Side-chain changes in a minibinder against ShcA

The starting design is a 72-residue minibinder whose third strand pairs with a strand of ShcA, a type III chaperone from Pseudomonas. Its other strands and a long loop lie against the neighboring surface.

Target: MSSLFYKTLLDDFSRSMEMHALVFDDKGACNLIIDKAFALTLLRDDTHQRLLLIGLLEPHEDLPLQRLLAGALNPLVNAGPGIGWDDQSGLYHAYQSIPREKVSVEMLKLEIAGLVEWMRCWREART

Starting design: RPVVPESALDDAEDVPQNPHGHVPANGTRTRLLRRREVEELSDDTAIYAFYFVDLETGKILRVRVEMYVERQ

Structure prediction before any mutation:
């Protein structure tokens, strides 16, 4: 039942974006790249009843941790993604989620656009 | 930002991806070197390669990911 929901969601999303039908793979992931620059993964989290959006952030070993922590705690940066450090890959990941009951094509479009814009600002602030 | 010659990327070892990201699943510490499109499958799908250096061995690892390519 819930897999039919997500299949219908991606079919409708794909049509609205004029793309071939996107599908979640057998691990519940769908990999997407926007503007040939922003790599995202849409991930089903059936355990917590949500759809995750995970953005891969570029390497930035010189960025001070205090700056990242201040950004994560600052409510004026509100609605920003959660940030995680993966020591294995040396990459930060940006996370957003959509509760299952709020998932729709329009919400997915909105959240993807917002995450991409946040990632774009991340790139530009590295100077 | 490291500059890696293209010939070093040709010798990369293929490794599986972590299902939650575009990173190696092999458990070793790595660093991303480069991402590039390596094969167009259709108008809106392509295979991208993410290249990492294994910090313990110095080997170049390649994670190949089929990605849906959003126009603009």
């Amino acid at each position: 039942m819930s897999s039919l929901f997500y299949k219908t969601l991606l079919d409708d999303f794909s049509r609205s974006m004029e793309m071939h039908a996107l599908v979640f793979d057998d691990k519940g992931a769908c990999n997407l790249i926007i503007d040939k620059a922003f790599a995202l993964t849409l991930l089903r989290d059936d355990t917590h009843q949500r759809l995750l959006l995970i953005g891969l952030l570029e390497p930035h070993e010189d960025l001070p941790l205090q700056r990242l922590l201040a950004g994560a705690l600052n409510p004026l940066v509100n609605a920003g993604p959660g940030i995680g450090w993966d020591d294995q890959s040396g990459l930060y990941h940006a996370y957003q989620s959509i509760p299952r009951e709020k998932v729709s094509v329009e919400m997915l479009k909105l959240e993807i656009a917002g995450l991409v814009e946040w990632m774009r600002c991340w790139r530009e602030a590295r100077t | 930002r490291p500059v890696v010659p293209e010939s070093a990327l040709d010798d990369a070892e293929d490794v599986p991806q972590n299902p939650h990201g575009h990173v190696p699943a092999n458990g070793t510490r790595t660093r991303l070197l480069r991402r590039r499109e390596v094969e167009e499958l259709s108008d809106d799908t392509a295979i991208y390669a993410f290249y990492f250096v294994d910090l313990e061995t110095g080997k170049i690892l390649r994670v190949r990911v089929e990605m849906y390519v959003e126009r603009q």

Every structure and binding outcome here is computed, not measured. Each step alters the incumbent, the best design so far. Residues belong to the binder unless marked as the target's.

1. A25 grazes target Q88, and R31 rests on target G90. Are A25R and R31L a gain, a loss, or a wash? A predicted loss. The variant has no reliable placement, so its contacts cannot tell us why.

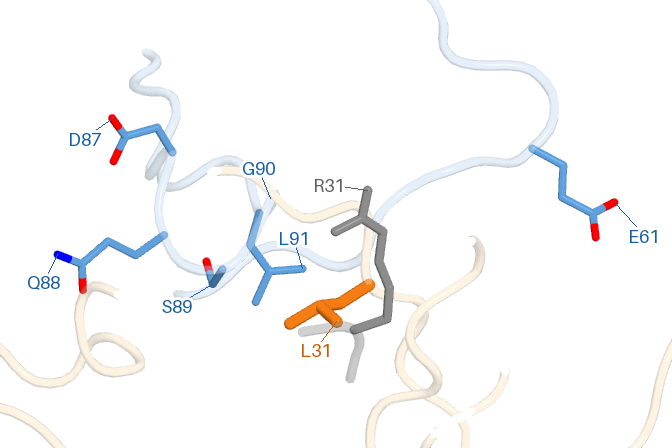
R31L near target Q88, S89 and G90, with the old side chain gray, the new one orange and target residues blue. In every panel, a dashed line is a polar contact in that particular model; the discussion ignores those that don't recur across predictions.

2. R29 forms a salt bridge with target D87, while R31 meets target G90. Will R29N and R31S let the binder engage more strongly? No, less strongly, by prediction. No dependable pose emerges. Neutral asparagine cannot keep the salt bridge, which may contribute.

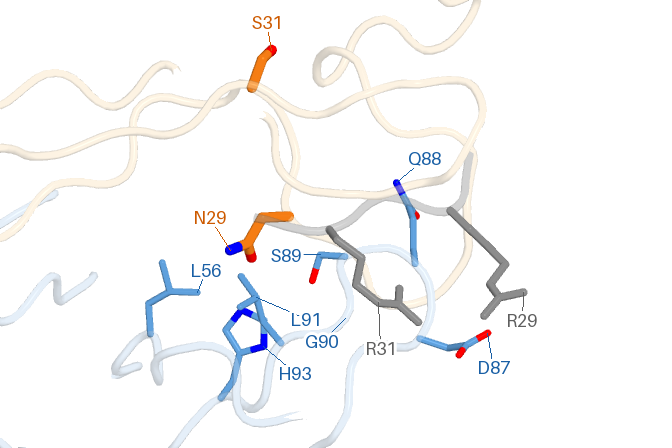
R29N and R31S beside target D87 and G90.

3. R35 lies against target I33 and A37 and hydrogen-bonds to the backbone of target K36 and A37; R31 touches target G90. After R31N and R35Q, how well does the design bind? Less well, the prediction suggests, and its position is uncertain. The shorter amides may lack arginine's reach.

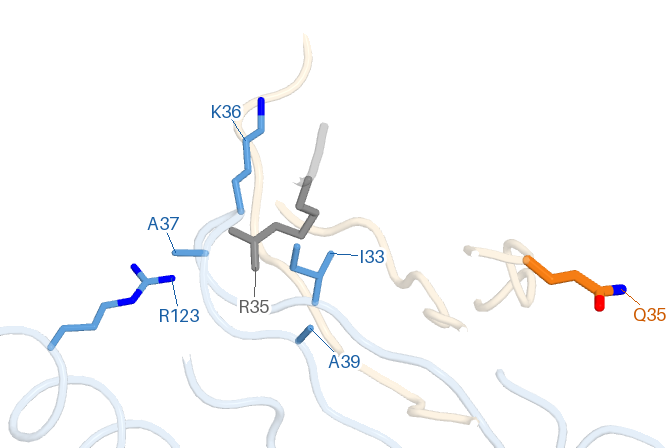
R35Q among target I33, K36, A37 and R123.

4. H20 leans on target L43, and F50 on target L56. Should H20A and F50V be a priority to make? No, predicted binding falls. The pose is unresolved, but smaller side chains plausibly leave these leucines less covered.

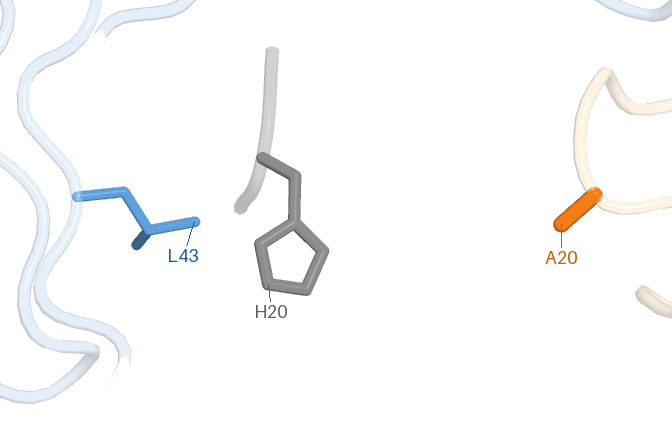
H20A next to target L43.

5. A25 brushes target Q88, and V69 sits against target I33. Do A25F and V69F bring a gain, a loss, or neither? A computed loss. Crowding by the rings is possible, though there is no trustworthy structure to check.

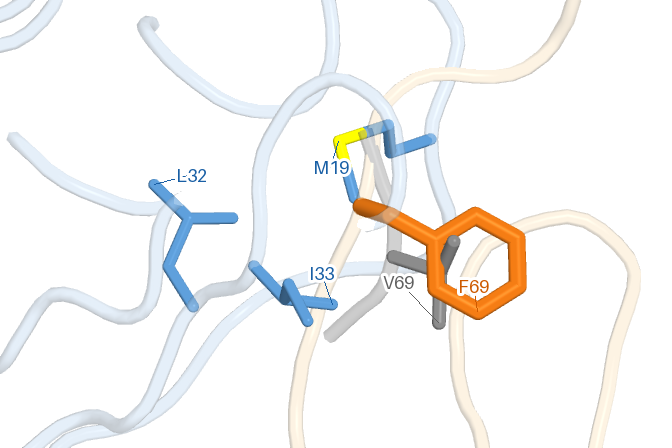
V69F near target M19, L32 and I33.

6. G27 just reaches target Q88, and R31 contacts target G90. Will G27N and R31S strengthen engagement? No, it is expected to weaken, and no clear pose results. Every variant replacing R31 fares worse, hinting that arginine matters, although each carries another change.

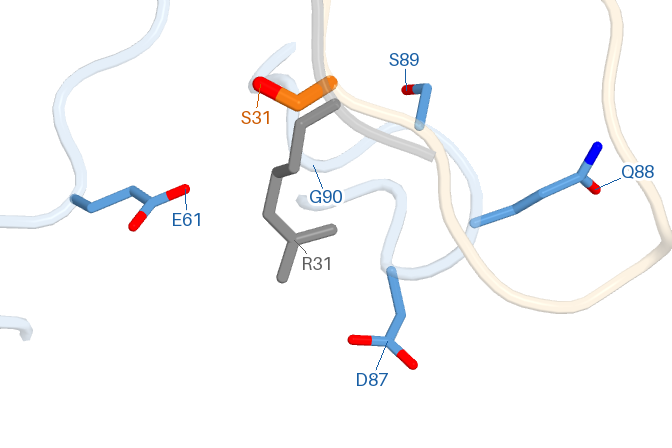
R31S beside target Q88, S89 and G90.

7. L32 nestles against target P59 and L91; E70 touches target M17 and I34 and pairs its backbone with target I33. How does the design bind after L32Q and E70Q? Probably less well, as modelled. Its placement is unreliable, but polar glutamine may suit the proline and leucine patch poorly.

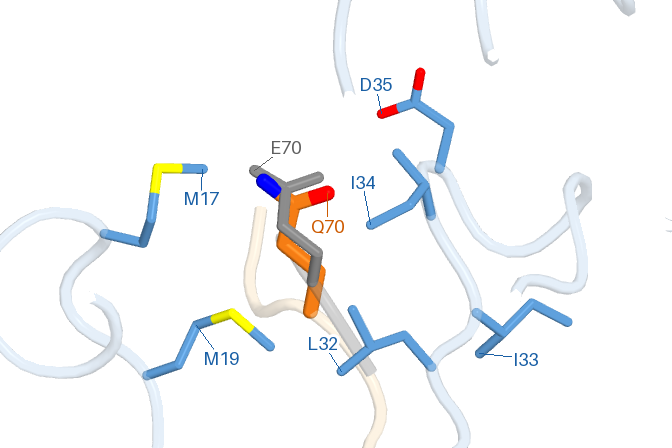
E70Q among target M17, I34 and D35.

8. D44 touches target M19 and hydrogen-bonds to target H20. Y68 fits against target L22, C30 and L32 and bonds to the backbone of target V23. Do D44S and Y68S deserve priority? No, expected binding drops, and the start remains the incumbent. No firm pose is found; serine is probably too small to replace tyrosine's ring.

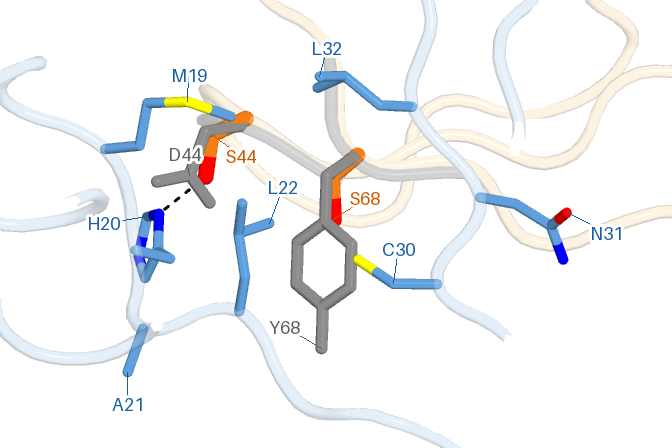
D44S and Y68S with target M19, H20, L22, C30 and L32.

9. H22 hydrogen-bonds to target N31 and T41 and touches target A39, while L32 meets target P59 and L91. H22L with L32Y: gain, loss, or wash? A large predicted gain, and this becomes the incumbent. L22 settles against target N31, A39 and L56. Y32 keeps leucine's partners and adds packing and a hydrogen bond with target E58. Better nonpolar burial at 22 and a well-placed hydroxyl at 32 may both help, but their shares cannot be separated.

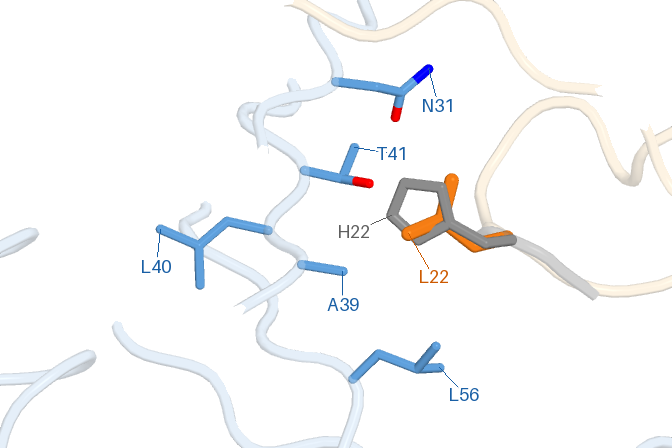
H22L among target N31, A39, T41 and L56.

10. In the incumbent, P19 rests on target K27 and A25 skims target Q88. Will P19Y and A25T tighten the hold? No, it is predicted to be far weaker. The binder sits differently, with a backbone hydrogen bond from Y19 to target N31 and T25 grazing target L43 and L52. Losing proline's rigidity may let the loop rearrange.

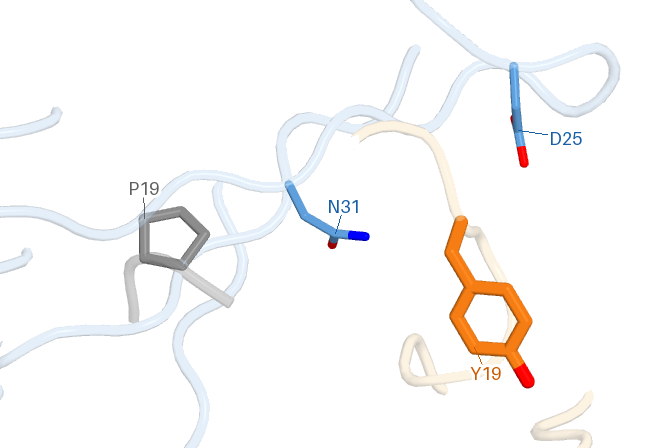
P19Y with target D25 and N31.

11. H20 touches target L43, and T30 hydrogen-bonds to the backbone of target Q88 through both side chain and backbone. How good is binding after H20V and T30V? About the same, as computed, so neither is kept. V20 still meets target L43, and V30 retains the backbone bond while touching target S89. Elsewhere, T28 and Q72 gain backbone bonds as L22 and F52 lose some packing. Threonine's hydroxyl seems dispensable, or its loss is offset.

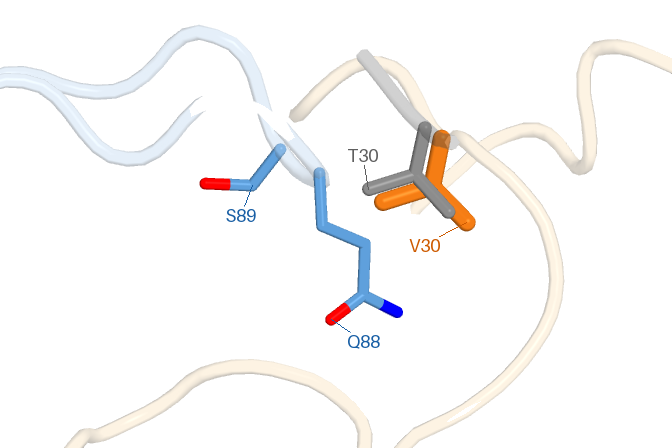
T30V beside target Q88 and S89.

12. R1 forms a salt bridge with target E61. E70 lies against target M17 and I34, near the like charge of target D35. Should R1K and E70I be prioritized? Yes, predicted binding rises greatly, and both join the incumbent. K1 makes no lasting contact. I70 tucks against target F13, M19, L32 and I34 and pairs its backbone with target I33 and D35, while Q72 now engages target I34 and D35. Replacing a repelled acid with a nonpolar group in this greasy patch is the likely reason, though E70I is never tested alone.

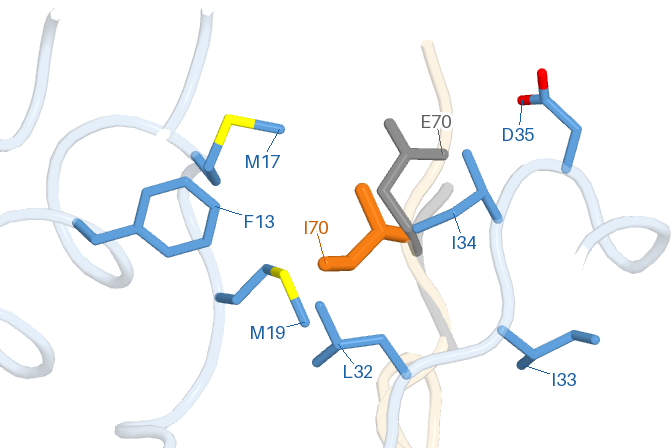
E70I among target F13, M19, L32, I34 and D35.

13. R35 now forms a salt bridge with target E58, besides contacting target I33 and A37; F50 covers target A39 and L56. Are R35N and F50V a gain, a loss, or a wash? A large modelled loss. Both new side chains scarcely reach the target, the bridge disappears, and the long loop's contacts shift. As steps 3 and 4 hint, one or both positions probably need a large residue.

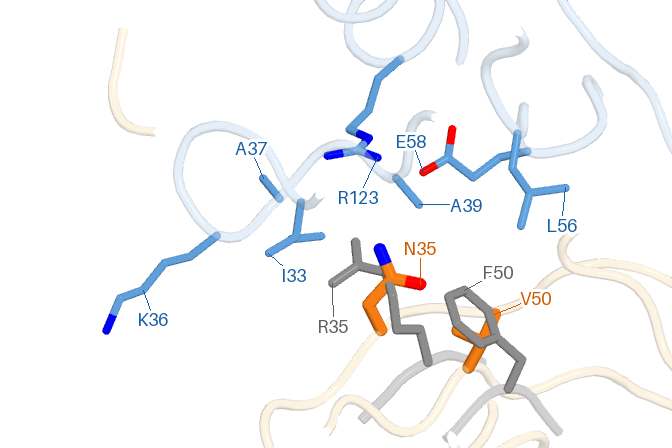
R35N and F50V with target I33, A39, L56 and E58.

14. E37 pairs its charge with target K36, and D44 touches target M19 and hydrogen-bonds to target H20. Will E37D and D44Y make engagement stronger? No, far weaker by prediction, with no credible pose. Aspartate may be too short at 37, or tyrosine unable to reproduce the bonds at 44.

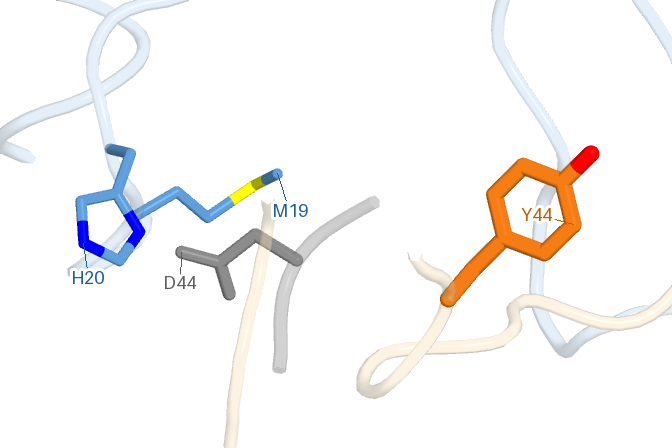
D44Y beside target M19 and H20.

15. M67 spans target N31, L32, I33 and A39; Q72 touches target I34 and makes a backbone bond to target D35. How well does the design bind after M67I and Q72M? Less well, the prediction indicates. M72 reaches the target helix at I112 and A113, but I67 loses target A39. Branched isoleucine may fit less well than flexible methionine.

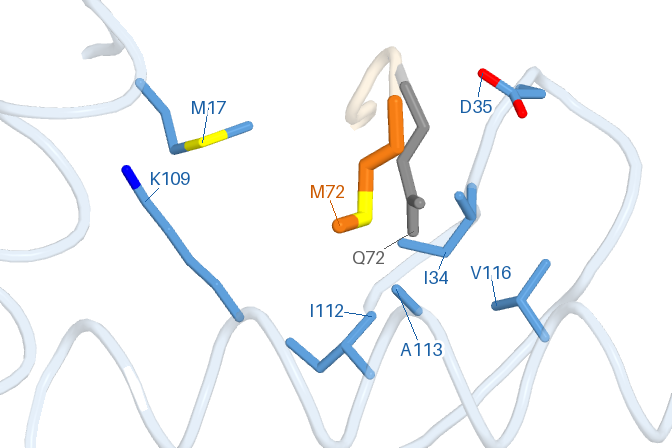
Q72M near target I34, I112 and A113.

16. L22 sits on target N31 and A39, and Q72 meets target I34 and D35. Are L22K and Q72R worth prioritizing? No, computed binding falls. R72 adds a salt bridge to target D35 but approaches the like charge of target R120, and K22 holds no steady contact. A charge probably suits leucine's largely nonpolar site poorly.

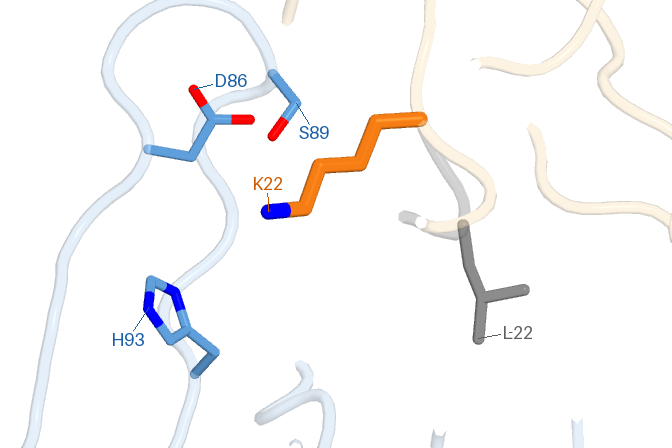
L22K with target D86, S89 and H93.

17. R29 bridges to target D87, and Q72 contacts target I34 and D35. R29Y with Q72F: gain, loss, or wash? A predicted wash, so the incumbent stays. Y29 trades the salt bridge for packing against target D87 and Q88, while F72 adds target F13, M17, K109, I112 and A113. The effects may cancel, or both may be small.

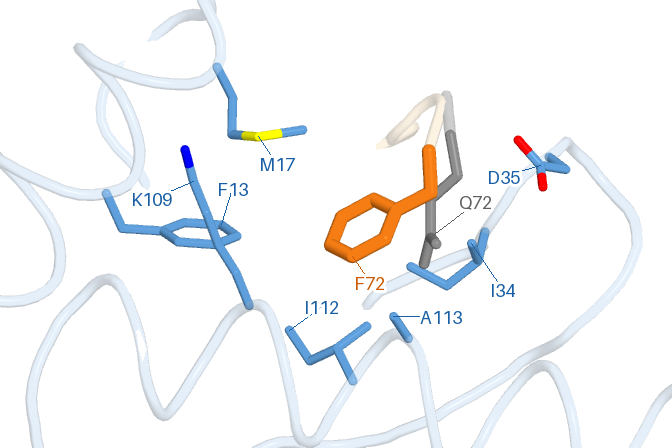
Q72F among target F13, M17, I34, I112 and A113.

The best design comes from step 12. It carries R1K, H22L, L32Y and E70I and is predicted to bind far better than the start.

Final design: KPVVPESALDDAEDVPQNPHGLVPANGTRTRYLRRREVEELSDDTAIYAFYFVDLETGKILRVRVEMYVIRQ

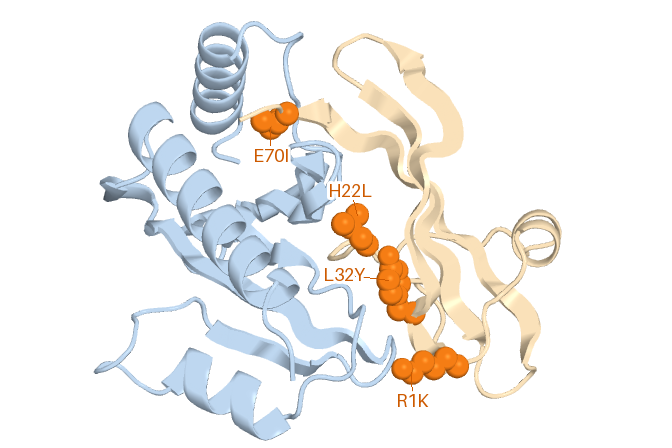
The final complex, target pale blue and binder pale orange, with side chains that differ from the start as orange spheres.

The predictions favor a binder that pairs its third strand with the target's backbone from N31 to D35 and covers the nonpolar surface alongside, using methionine at 67, tyrosine at 68, valine at 69 and isoleucine at 70. They also favor leucine at 22, phenylalanine at 50 over target L56, and tyrosine at 32, where a ring can pack and a hydroxyl can reach target E58. Long, positive R35 and acidic E37 and D44 supply polar contacts.

Because the changes come in pairs, each preference is an inference. Positions 20 and 30 appear to tolerate valine, and extra contact at 72 brings no net predicted benefit in the pairs tried. The predictions argue against charge at 22 or 70, against shrinking 35, 50 or 68, and more tentatively against replacing P19 or R31.